# Designing a minibinder against an L,D-TPase catalytic domain: reading the interface one mutation at a time

The surface covered here combines three kinds of terrain: a helix with a greasy face and charged ends, the exposed edge of a strand, and loops rich in acidic residues. It belongs to the L,D-TPase catalytic domain-containing protein of Roseibacillus persicicus. Enzymes of the L,D-transpeptidase family are best known for cross-linking the bacterial cell wall.

Every structure and every binding outcome described below is a computed prediction, not a laboratory measurement.

Target sequence: MERGKGAIEISLQDQRLTLRDDKGRTVIETDCSTGIDGRETPTGTFRIKEMIVDKRSNKYGKYVSKETGEVIVEKSWEVSQKPPGTEYLGIAMPYWMRLTWDGVGIHVGEFPKGYRTSFGCIRMPEEVQPLIYERSRLGMPVTVRL

Starting binder, 68 residues: MSEYFKDLNKELNKALDENGAVTEKDLKKIFKKLSKKFPNPLPATLGKDGKPAFDVYVKDGVLRIEMR

Modelled complex:
Amino acid sequence: MERGKGAIEISLQDQRLTLRDDKGRTVIETDCSTGIDGRETPTGTFRIKEMIVDKRSNKYGKYVSKETGEVIVEKSWEVSQKPPGTEYLGIAMPYWMRLTWDGVGIHVGEFPKGYRTSFGCIRMPEEVQPLIYERSRLGMPVTVRL
Amino acid sequence: MSEYFKDLNKELNKALDENGAVTEKDLKKIFKKLSKKFPNPLPATLGKDGKPAFDVYVKDGVLRIEMR
């Protein structure tokens, strides 16, 4: 029996994610958080393109002092140049499941229940995303709807 | 990952391996088993900071994991 033959459905209105099995039955339903106004998570049917347990963002991160390790810039995207003496540390996106090649995916992130909080990705609770990840596979359909 | 969610994952996998699917009957059995091991309500053991983080239950054949 192949694992990960199911599907994921995400409701933007409800801020909920469901996992269905290979017979189309909903098995798990849980909270998620999607993109804010102006950075909306795209709707449609996607297929999981990549799965990485320890993903870090190449786009969003912080600059830390090479000498001390202290955070010098908390939000790298808010400055035009890397500060001297620092290095880039991408934001952790644990249990990353890519939906699009322009950077939309599902991953662990913190959020208050019921709120959209991201720049387009689907944030999942730290305790739950590993359950979903284990039951997912490359090419598995993910449908984002209103 | 808390001990509750580790055990939940283990039981879901066991049902899938044994039965080829995770049915409503399986979910109810798993929930009942875990409720014996973990107090209900769980004020301190499911949360990141010792606070309850989730309500976990079965309704309409679906395992529902609700943030608080």

The starting binder makes two main contacts. Its first helix lies near the target helix: Phe5 touches the target's Glu127, Asn9 meets Leu131, Glu134 and Arg135, and Leu16 and Asp17 reach Arg3. Its last strand pairs with the target strand, where Leu63 and Ile65 form backbone hydrogen bonds with Val27 and Glu29. At the end of that strand, Met67 sits among Asp31, Phe111, Lys113 and Pro125.

## 1. N9L, F54L, L63E

Asn9, on the binder's first helix, touches the target's Leu131 and hydrogen-bonds to Glu134 and Arg135. Phe54 lies against Pro125, Glu127 and Val128. Leu63 pairs through its backbone with Val27 and Glu29, while its side chain rests on Ile28.

With all three mutations, the modelled interaction gets much weaker, and the starting design remains the running best. The model gives no trustworthy placement, so new contacts can't be read. A likely problem is Glu63, which puts a charge where a greasy side chain met Ile28, but the trio doesn't isolate it.

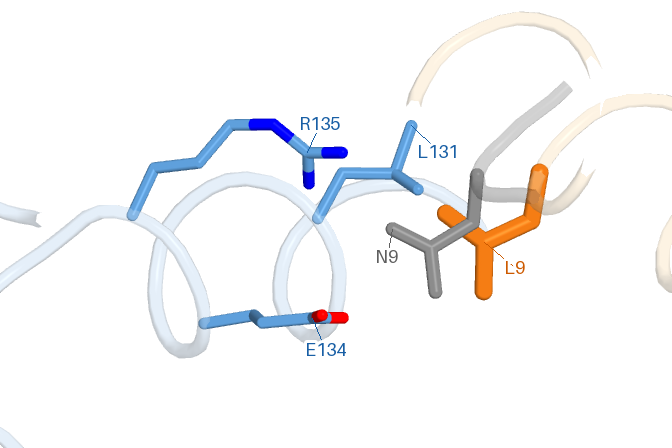
Close-up of N9L, with the variant laid onto the earlier design's pose; the old side chain is gray, the new one orange, and target residues Leu131, Glu134 and Arg135 are blue. Each close-up shows one of several predicted models, with close polar atoms joined by dashes; only those that persist from model to model count as bonds in the text.

## 2. L63R

This round changes Leu63 alone, the strand residue whose side chain covers the target's Ile28 between backbone hydrogen bonds to Val27 and Glu29. Arginine is long and positively charged.

The modelled interaction becomes far weaker, so Leu63 stays. Again the binder can't be placed reliably. Because nothing else changes, the loss belongs to this mutation. The probable reason is that a charged side chain is a poor substitute for leucine against Ile28.

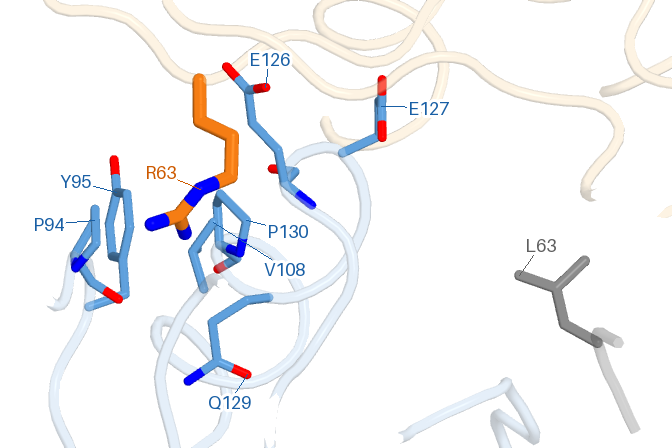
Close-up of L63R, with the variant laid onto the earlier design's pose, near target residues Glu126, Glu127, Gln129 and Pro130.

## 3. N9H, D17P, E66Q

Asn9 has the helix contacts described in round 1. Asp17, farther along the same helix, forms a salt bridge with the target's Arg3. Glu66, on the last strand, bridges to Arg16 and Lys113 but lies close to the like-charged Asp31.

This combination weakens the modelled interaction, and the running best is unchanged. The binder shifts on the surface. His9 now touches Glu126 and Pro130 and hydrogen-bonds to the backbone of Glu126 and Glu127. Pro17 and Gln66 keep only marginal contact, and Leu16 trades Arg3 for Arg135. Proline fits poorly within a helix, so D17P may be one cost, though the three mutations can't be separated.

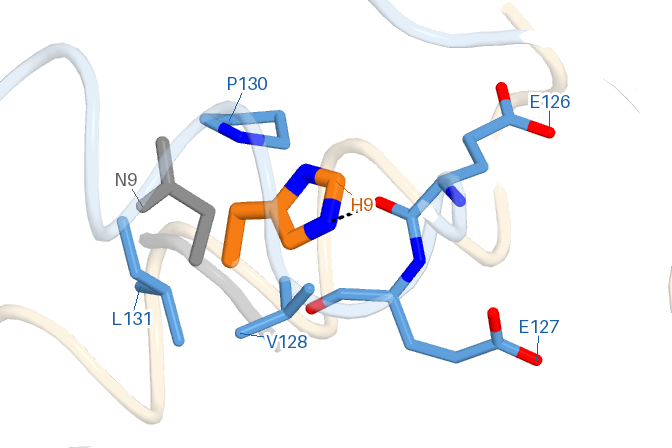
Close-up of N9H, with the old binder laid onto the new pose, near target residues Glu126, Glu127, Val128, Pro130 and Leu131.

## 4. N13S, E24S

Asn13 hydrogen-bonds to the target's Glu134 and Arg135 from the first helix. Glu24, on the second helix, has no steady contact with the target. Serine is smaller than either residue and uncharged.

The prediction drops sharply: the modelled interaction is much weaker, and neither serine is kept. No dependable pose emerges. The starting contacts don't explain so large a loss, nor do they show which serine matters more.

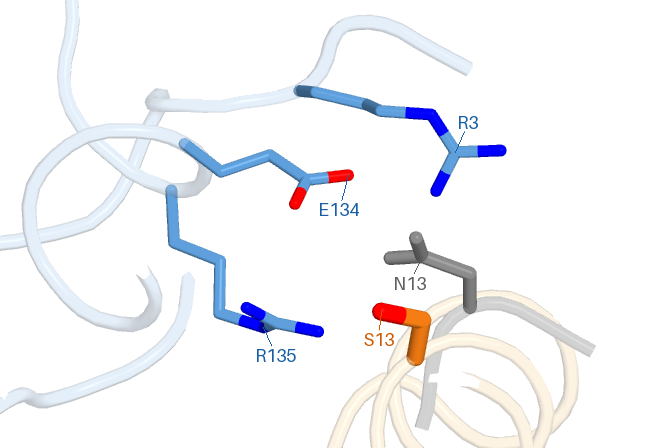
Close-up of N13S, with the variant laid onto the earlier design's pose, near target residues Arg3, Glu134 and Arg135.

## 5. F54K, E66Q, M67L

Phe54 covers the target's Pro125, Glu127 and Val128. Glu66 has its salt bridges to Arg16 and Lys113. Met67 touches Asp31, Phe111, Lys113 and Pro125, and its backbone hydrogen-bonds to Asp31.

Together these mutations make the modelled interaction far weaker, leaving the starting design in place. The pose is too uncertain to show what the new side chains do. Lys54 might have been expected to suit Glu127, so the contacts offer no clear explanation.

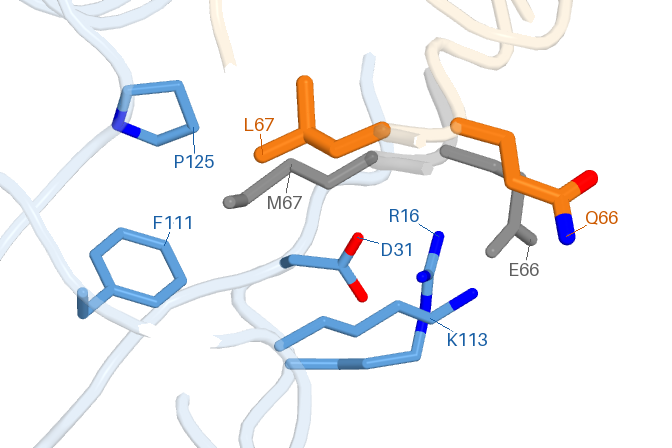
Close-up of M67L and E66Q near target residues Arg16, Asp31, Phe111, Lys113 and Pro125.

## 6. D7E, L63F, M67D

Asp7 has no steady target contact, and D7E preserves its charge. L63F replaces the leucine over Ile28 with a larger aromatic ring. M67D puts a short acidic side chain where methionine met Asp31, Phe111, Lys113 and Pro125.

The modelled interaction again gets much weaker, and none of the three is carried forward. There is no reliable pose to inspect. One plausible cost is Asp67, which would bring a second negative charge near the target's Asp31, but L63F could contribute as well.

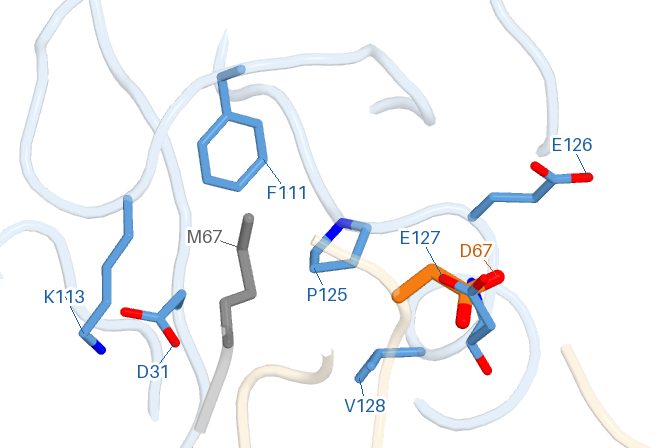
Close-up of M67D, with the variant laid onto the earlier design's pose, near target residues Asp31, Phe111, Lys113 and Pro125.

## 7. F5V

Phe5 sits near the start of the binder's first helix, against the target's Glu127. Valine keeps the greasy character but is much smaller.

Here the modelled interaction gets stronger, and F5V enters the running best. The binder shifts, and Val5 now touches Glu126. Asn9 gains Pro130 while losing its hydrogen bonds to Glu134 and Arg135; Leu12 and Asn13 both gain contact with Leu131. The smaller side chain probably lets the helix settle differently, with more of it meeting the greasy part of the target helix.

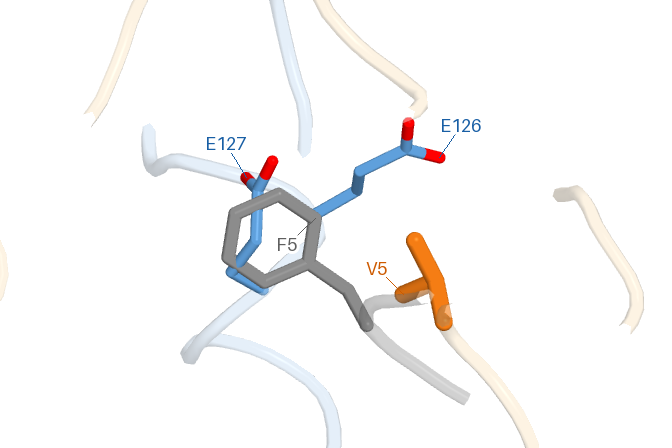
Close-up of F5V, with the old binder laid onto the new pose, near target residues Glu126 and Glu127.

## 8. R64P

Arg64 lies on the last strand, between the two residues that pair with the target strand. It forms a salt bridge with the target's Glu29, although the like-charged Arg16 is nearby.

The substitution leaves the modelled interaction far weaker, and Arg64 is retained. The model no longer settles on a dependable pose. Proline lacks the backbone N–H of other residues and is poorly suited to the middle of a strand, which is the likeliest reason.

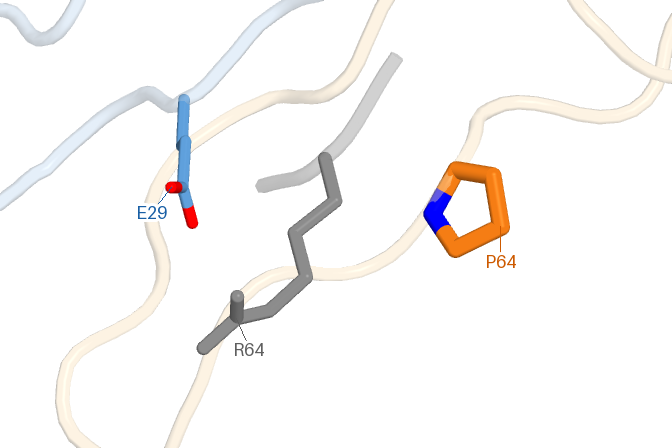
Close-up of R64P, with the variant laid onto the earlier design's pose, near target residue Glu29.

## 9. V5A, F38N, T45S

Val5 touches the target's Glu126. Thr45, in a loop, hydrogen-bonds to the same residue. Phe38, in another loop, has no steady target contact.

This set gives a weaker modelled interaction, so all three original residues stay. Ala5 still reaches Glu126, but Ser45 has only marginal contact there. The binder's Ser2 picks up a hydrogen bond to Glu126, evidently without making up the difference. Alanine offers less greasy surface than valine, a possible contributor that this trio can't isolate.

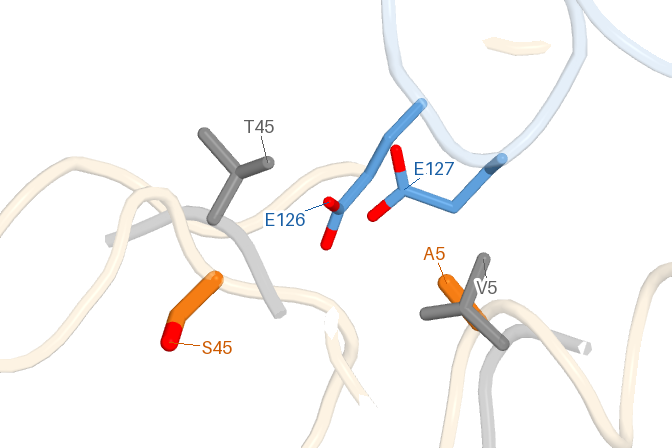
Close-up of V5A and T45S near target residues Glu126 and Glu127.

## 10. N13S, F38Y, M67P

In the running best, Asn13 touches Leu131 and Glu134 and hydrogen-bonds to Arg135. Phe38 remains away from the target. Met67 lies against Phe111, Pro112 and Lys113, with backbone hydrogen bonds to Asp31 and Lys113.

A much weaker modelled interaction follows, and the running best stands. No pose can be trusted. Pro67 is a reasonable suspect because it lacks a backbone N–H in a region that relies on backbone hydrogen bonds, but N13S and F38Y change alongside it.

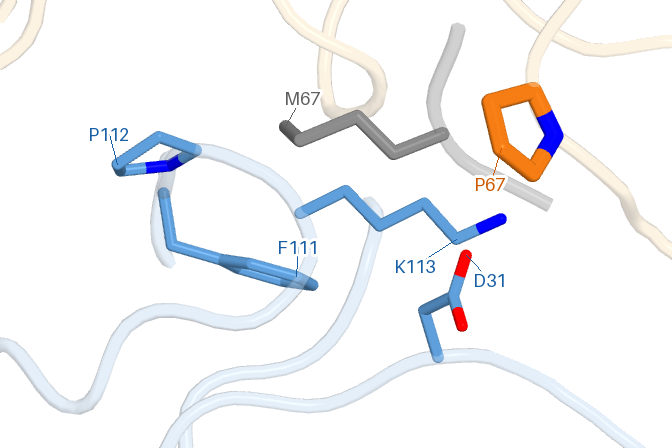
Close-up of M67P near target residues Asp31, Phe111, Pro112 and Lys113.

## 11. P43S, L63F, M67I

Pro43 is a loop residue without steady target contact. Leu63 still covers Ile28 and pairs with Val27 and Glu29. Met67 has the same neighbours as in round 10, and isoleucine would keep it greasy but branched.

The modelled interaction is far weaker with this trio, and nothing is carried forward. As the pose is unreliable, the contacts can't assign the loss. L63F also appeared in the weaker trio of round 6, but neither round tests it alone.

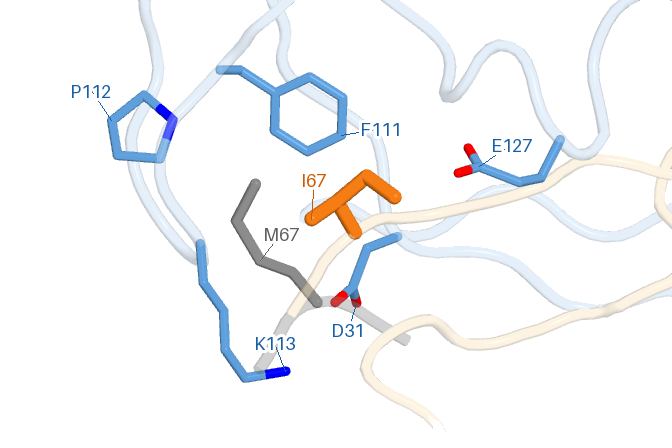
Close-up of M67I, with the variant laid onto the earlier design's pose, near target residues Asp31, Phe111, Pro112, Lys113 and Glu127.

## 12. F54T, M67K

Phe54 touches Phe111, Pro125 and Glu127. Met67 covers Phe111, Pro112 and Lys113 and hydrogen-bonds through its backbone to Asp31 and Lys113. One mutation trims an aromatic side chain; the other adds a positive charge.

The pair makes the modelled interaction stronger, and both mutations join the running best. Thr54 keeps only Glu127. Lys67 forms a salt bridge with Glu110, hydrogen-bonds to the backbone of Phe111, and retains its own backbone bond to Asp31. The new attraction between Lys67 and Glu110 is the likeliest benefit, though F54T may share in it.

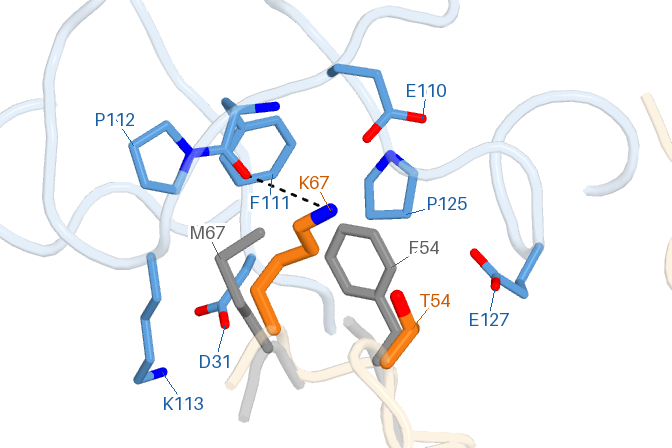
Close-up of M67K and F54T near target residues Asp31, Glu110, Phe111, Lys113, Pro125 and Glu127.

## 13. L63W, E66H

Leu63 keeps its place over Ile28, paired with Val27 and Glu29. Glu66 now bridges to Arg16 alone. Tryptophan is much bulkier than leucine, and histidine removes the negative charge of glutamate.

The result is a far weaker modelled interaction, with both original residues retained. The binder has no dependable placement. Trp63 may simply be too large for the space leucine occupies, but E66H prevents a firm assignment.

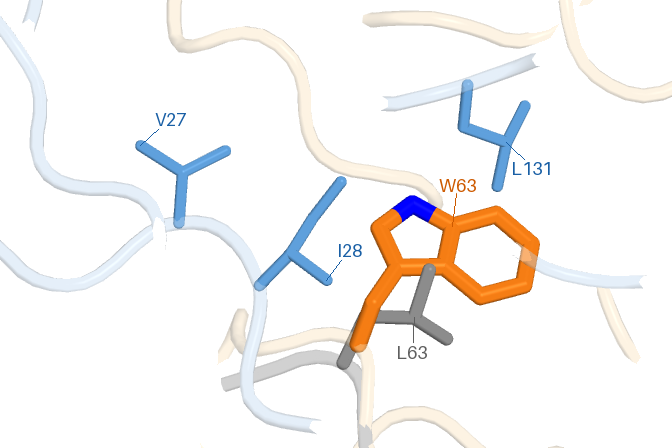
Close-up of L63W near target residues Val27, Ile28 and Leu131.

## 14. D17Q, E66Q

Asp17 forms salt bridges with the target's Arg3 and Arg135, and Glu66 forms one with Arg16. Glutamine is polar but neutral, so this round removes both charges.

The modelled interaction is essentially unchanged, and the running best keeps its acids. Gln17 has slight contact with Arg135, and Gln66 only grazes Asp31 and Lys113. Asn9 also loses Leu131. These salt bridges therefore seem to add little net strength in the model, perhaps because both are exposed to water.

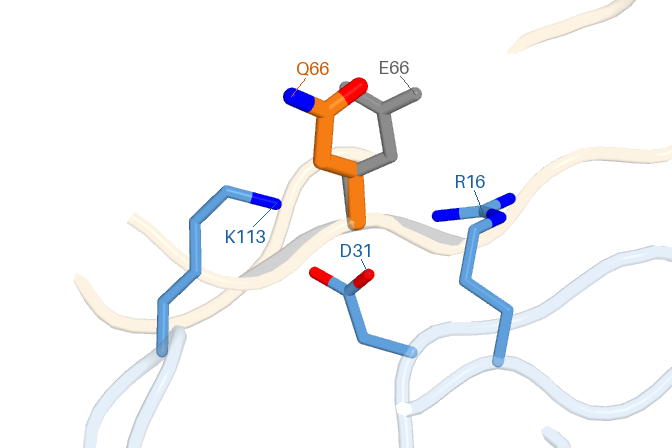
Close-up of E66Q near target residues Arg16, Asp31 and Lys113.

## 15. N9L, N13S, K59E

Asn9 touches Pro130 and Leu131 and hydrogen-bonds to the backbone of Glu126. Asn13 touches Leu131 and hydrogen-bonds to Arg135. Lys59, on the binder's first strand, has no steady target contact.

With these changes the modelled interaction gets stronger, and all three enter the running best. Leu9 covers Glu127, Pro130 and Leu131. Ser13 hydrogen-bonds to Arg3 and Arg135, Val5 gains Glu127, and Lys67 loses its bond to the Phe111 backbone. Glu59 still makes no steady contact. Leucine's greasy match to Pro130 and Leu131 is a likely advantage, but the trio shares the credit.

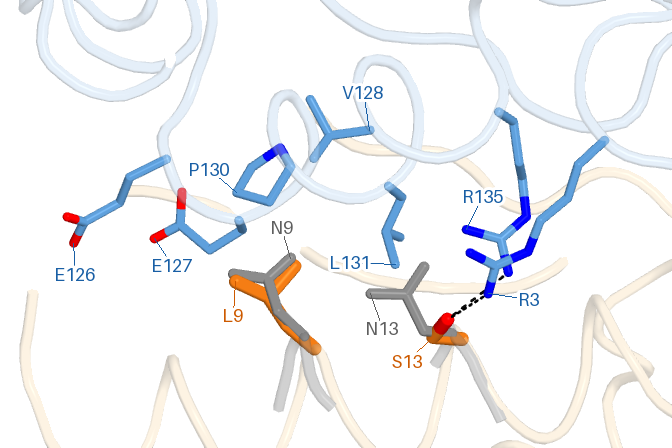
Close-up of N9L and N13S near target residues Arg3, Glu127, Pro130, Leu131 and Arg135.

## 16. I65H

Ile65 pairs through its backbone with Glu29 and Asp31, and its side chain touches Thr30, Pro125 and Val128. Histidine is more polar.

This single mutation gives a weaker modelled interaction, so isoleucine remains. His65 preserves the backbone pairing and even adds a hydrogen bond to Glu127. Elsewhere, Ser13 loses Arg3 and Thr54 loses Glu127, while Lys67 regains the Phe111 backbone. The likely cost is a polar ring in a place where isoleucine suits Pro125 and Val128.

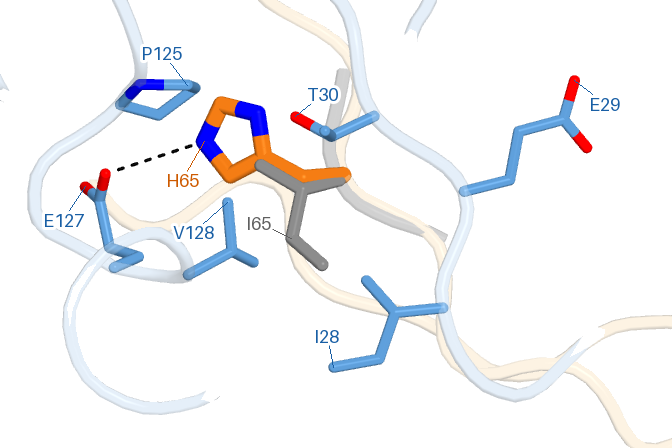
Close-up of I65H near target residues Glu29, Thr30, Pro125, Glu127 and Val128.

## 17. L16D, V56A

Leu16, on the first helix, touches the target's Leu131 and Arg135, and its backbone pairs with the target's Met1. Val56 makes only slight contact with Glu127.

The modelled interaction becomes much weaker, and both residues are kept. The pose is no longer reliable. Asp16 would place a charge beside the greasy Leu131, a probable penalty even with Arg135 nearby, though V56A isn't excluded.

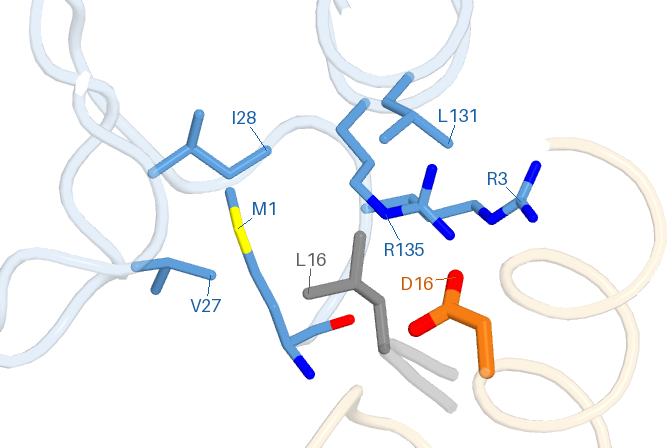
Close-up of L16D, with the variant laid onto the earlier design's pose, near target residues Met1, Arg3, Leu131 and Arg135.

## 18. V5M, D17W, R64I

Val5 touches Glu126 and Glu127. Asp17 bridges to Arg3 and Arg135, and Arg64 to Glu29. All three mutations introduce larger or greasier side chains.

Together they weaken the modelled interaction, leaving the running best intact. Trp17 spreads over Met1, Arg3, Glu134 and Arg135 and hydrogen-bonds to Glu134. Met5 keeps only Glu127, Ile64 rests on Glu29, and Leu16 loses its backbone pairing with the target's Met1. Giving up Arg64's attraction to Glu29 is one plausible cost, but the effects remain entangled.

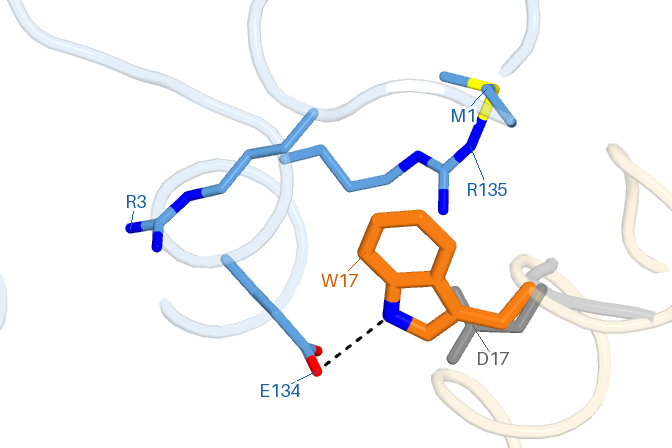
Close-up of D17W near target residues Met1, Arg3, Glu134 and Arg135.

## The overall best

The design from round 15 is the overall best. It carries F5V, N9L, N13S, F54T, K59E and M67K, and its modelled interaction is far stronger than the starting design's.

Final binder: MSEYVKDLLKELSKALDENGAVTEKDLKKIFKKLSKKFPNPLPATLGKDGKPATDVYVEDGVLRIEKR

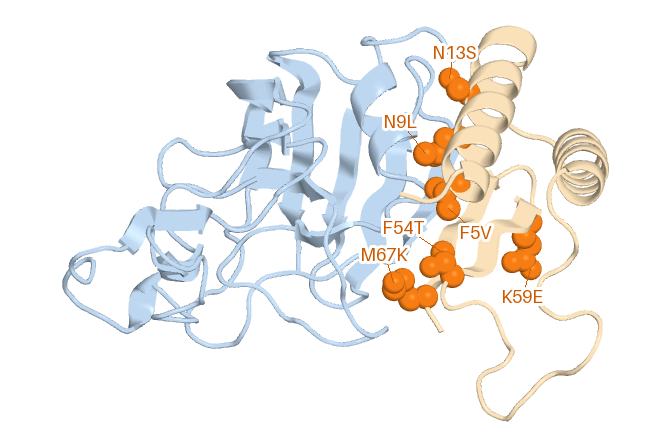
The whole final complex, with the target pale blue, the binder pale orange, and the side chains that differ from the start shown as orange spheres.

## What this target wants from a binder

The predictions favor a greasy helix face against the target's Pro130 and Leu131. Position 5 prefers valine to phenylalanine in a direct test; alanine and methionine appear only in weaker combinations. Leucine at 9 and serine at 13 belong to the best design, yet each also appears in failed sets, so their value may depend on their partners. Leu16 is best left greasy, since its one test with aspartate, alongside V56A, fares badly.

On the pairing strand, leucine at 63 is the safest choice. Arginine fails there on its own, and glutamate, phenylalanine and tryptophan all occur in failed combinations. Ile65 outperforms histidine directly. Proline should be avoided at 64, where arginine can meet Glu29.

At the strand's end, position 67 favors a long, positive side chain that can reach Glu110. Lysine succeeds there alongside F54T, while leucine, isoleucine, aspartate and proline appear only in failed sets. Thr54 shares that success, so its own contribution is unknown. The acids at 17 and 66 look less critical: replacing both with glutamine changes little. That tolerance shouldn't be extended to proline or tryptophan at 17, or histidine at 66, all of which appear in weaker combinations.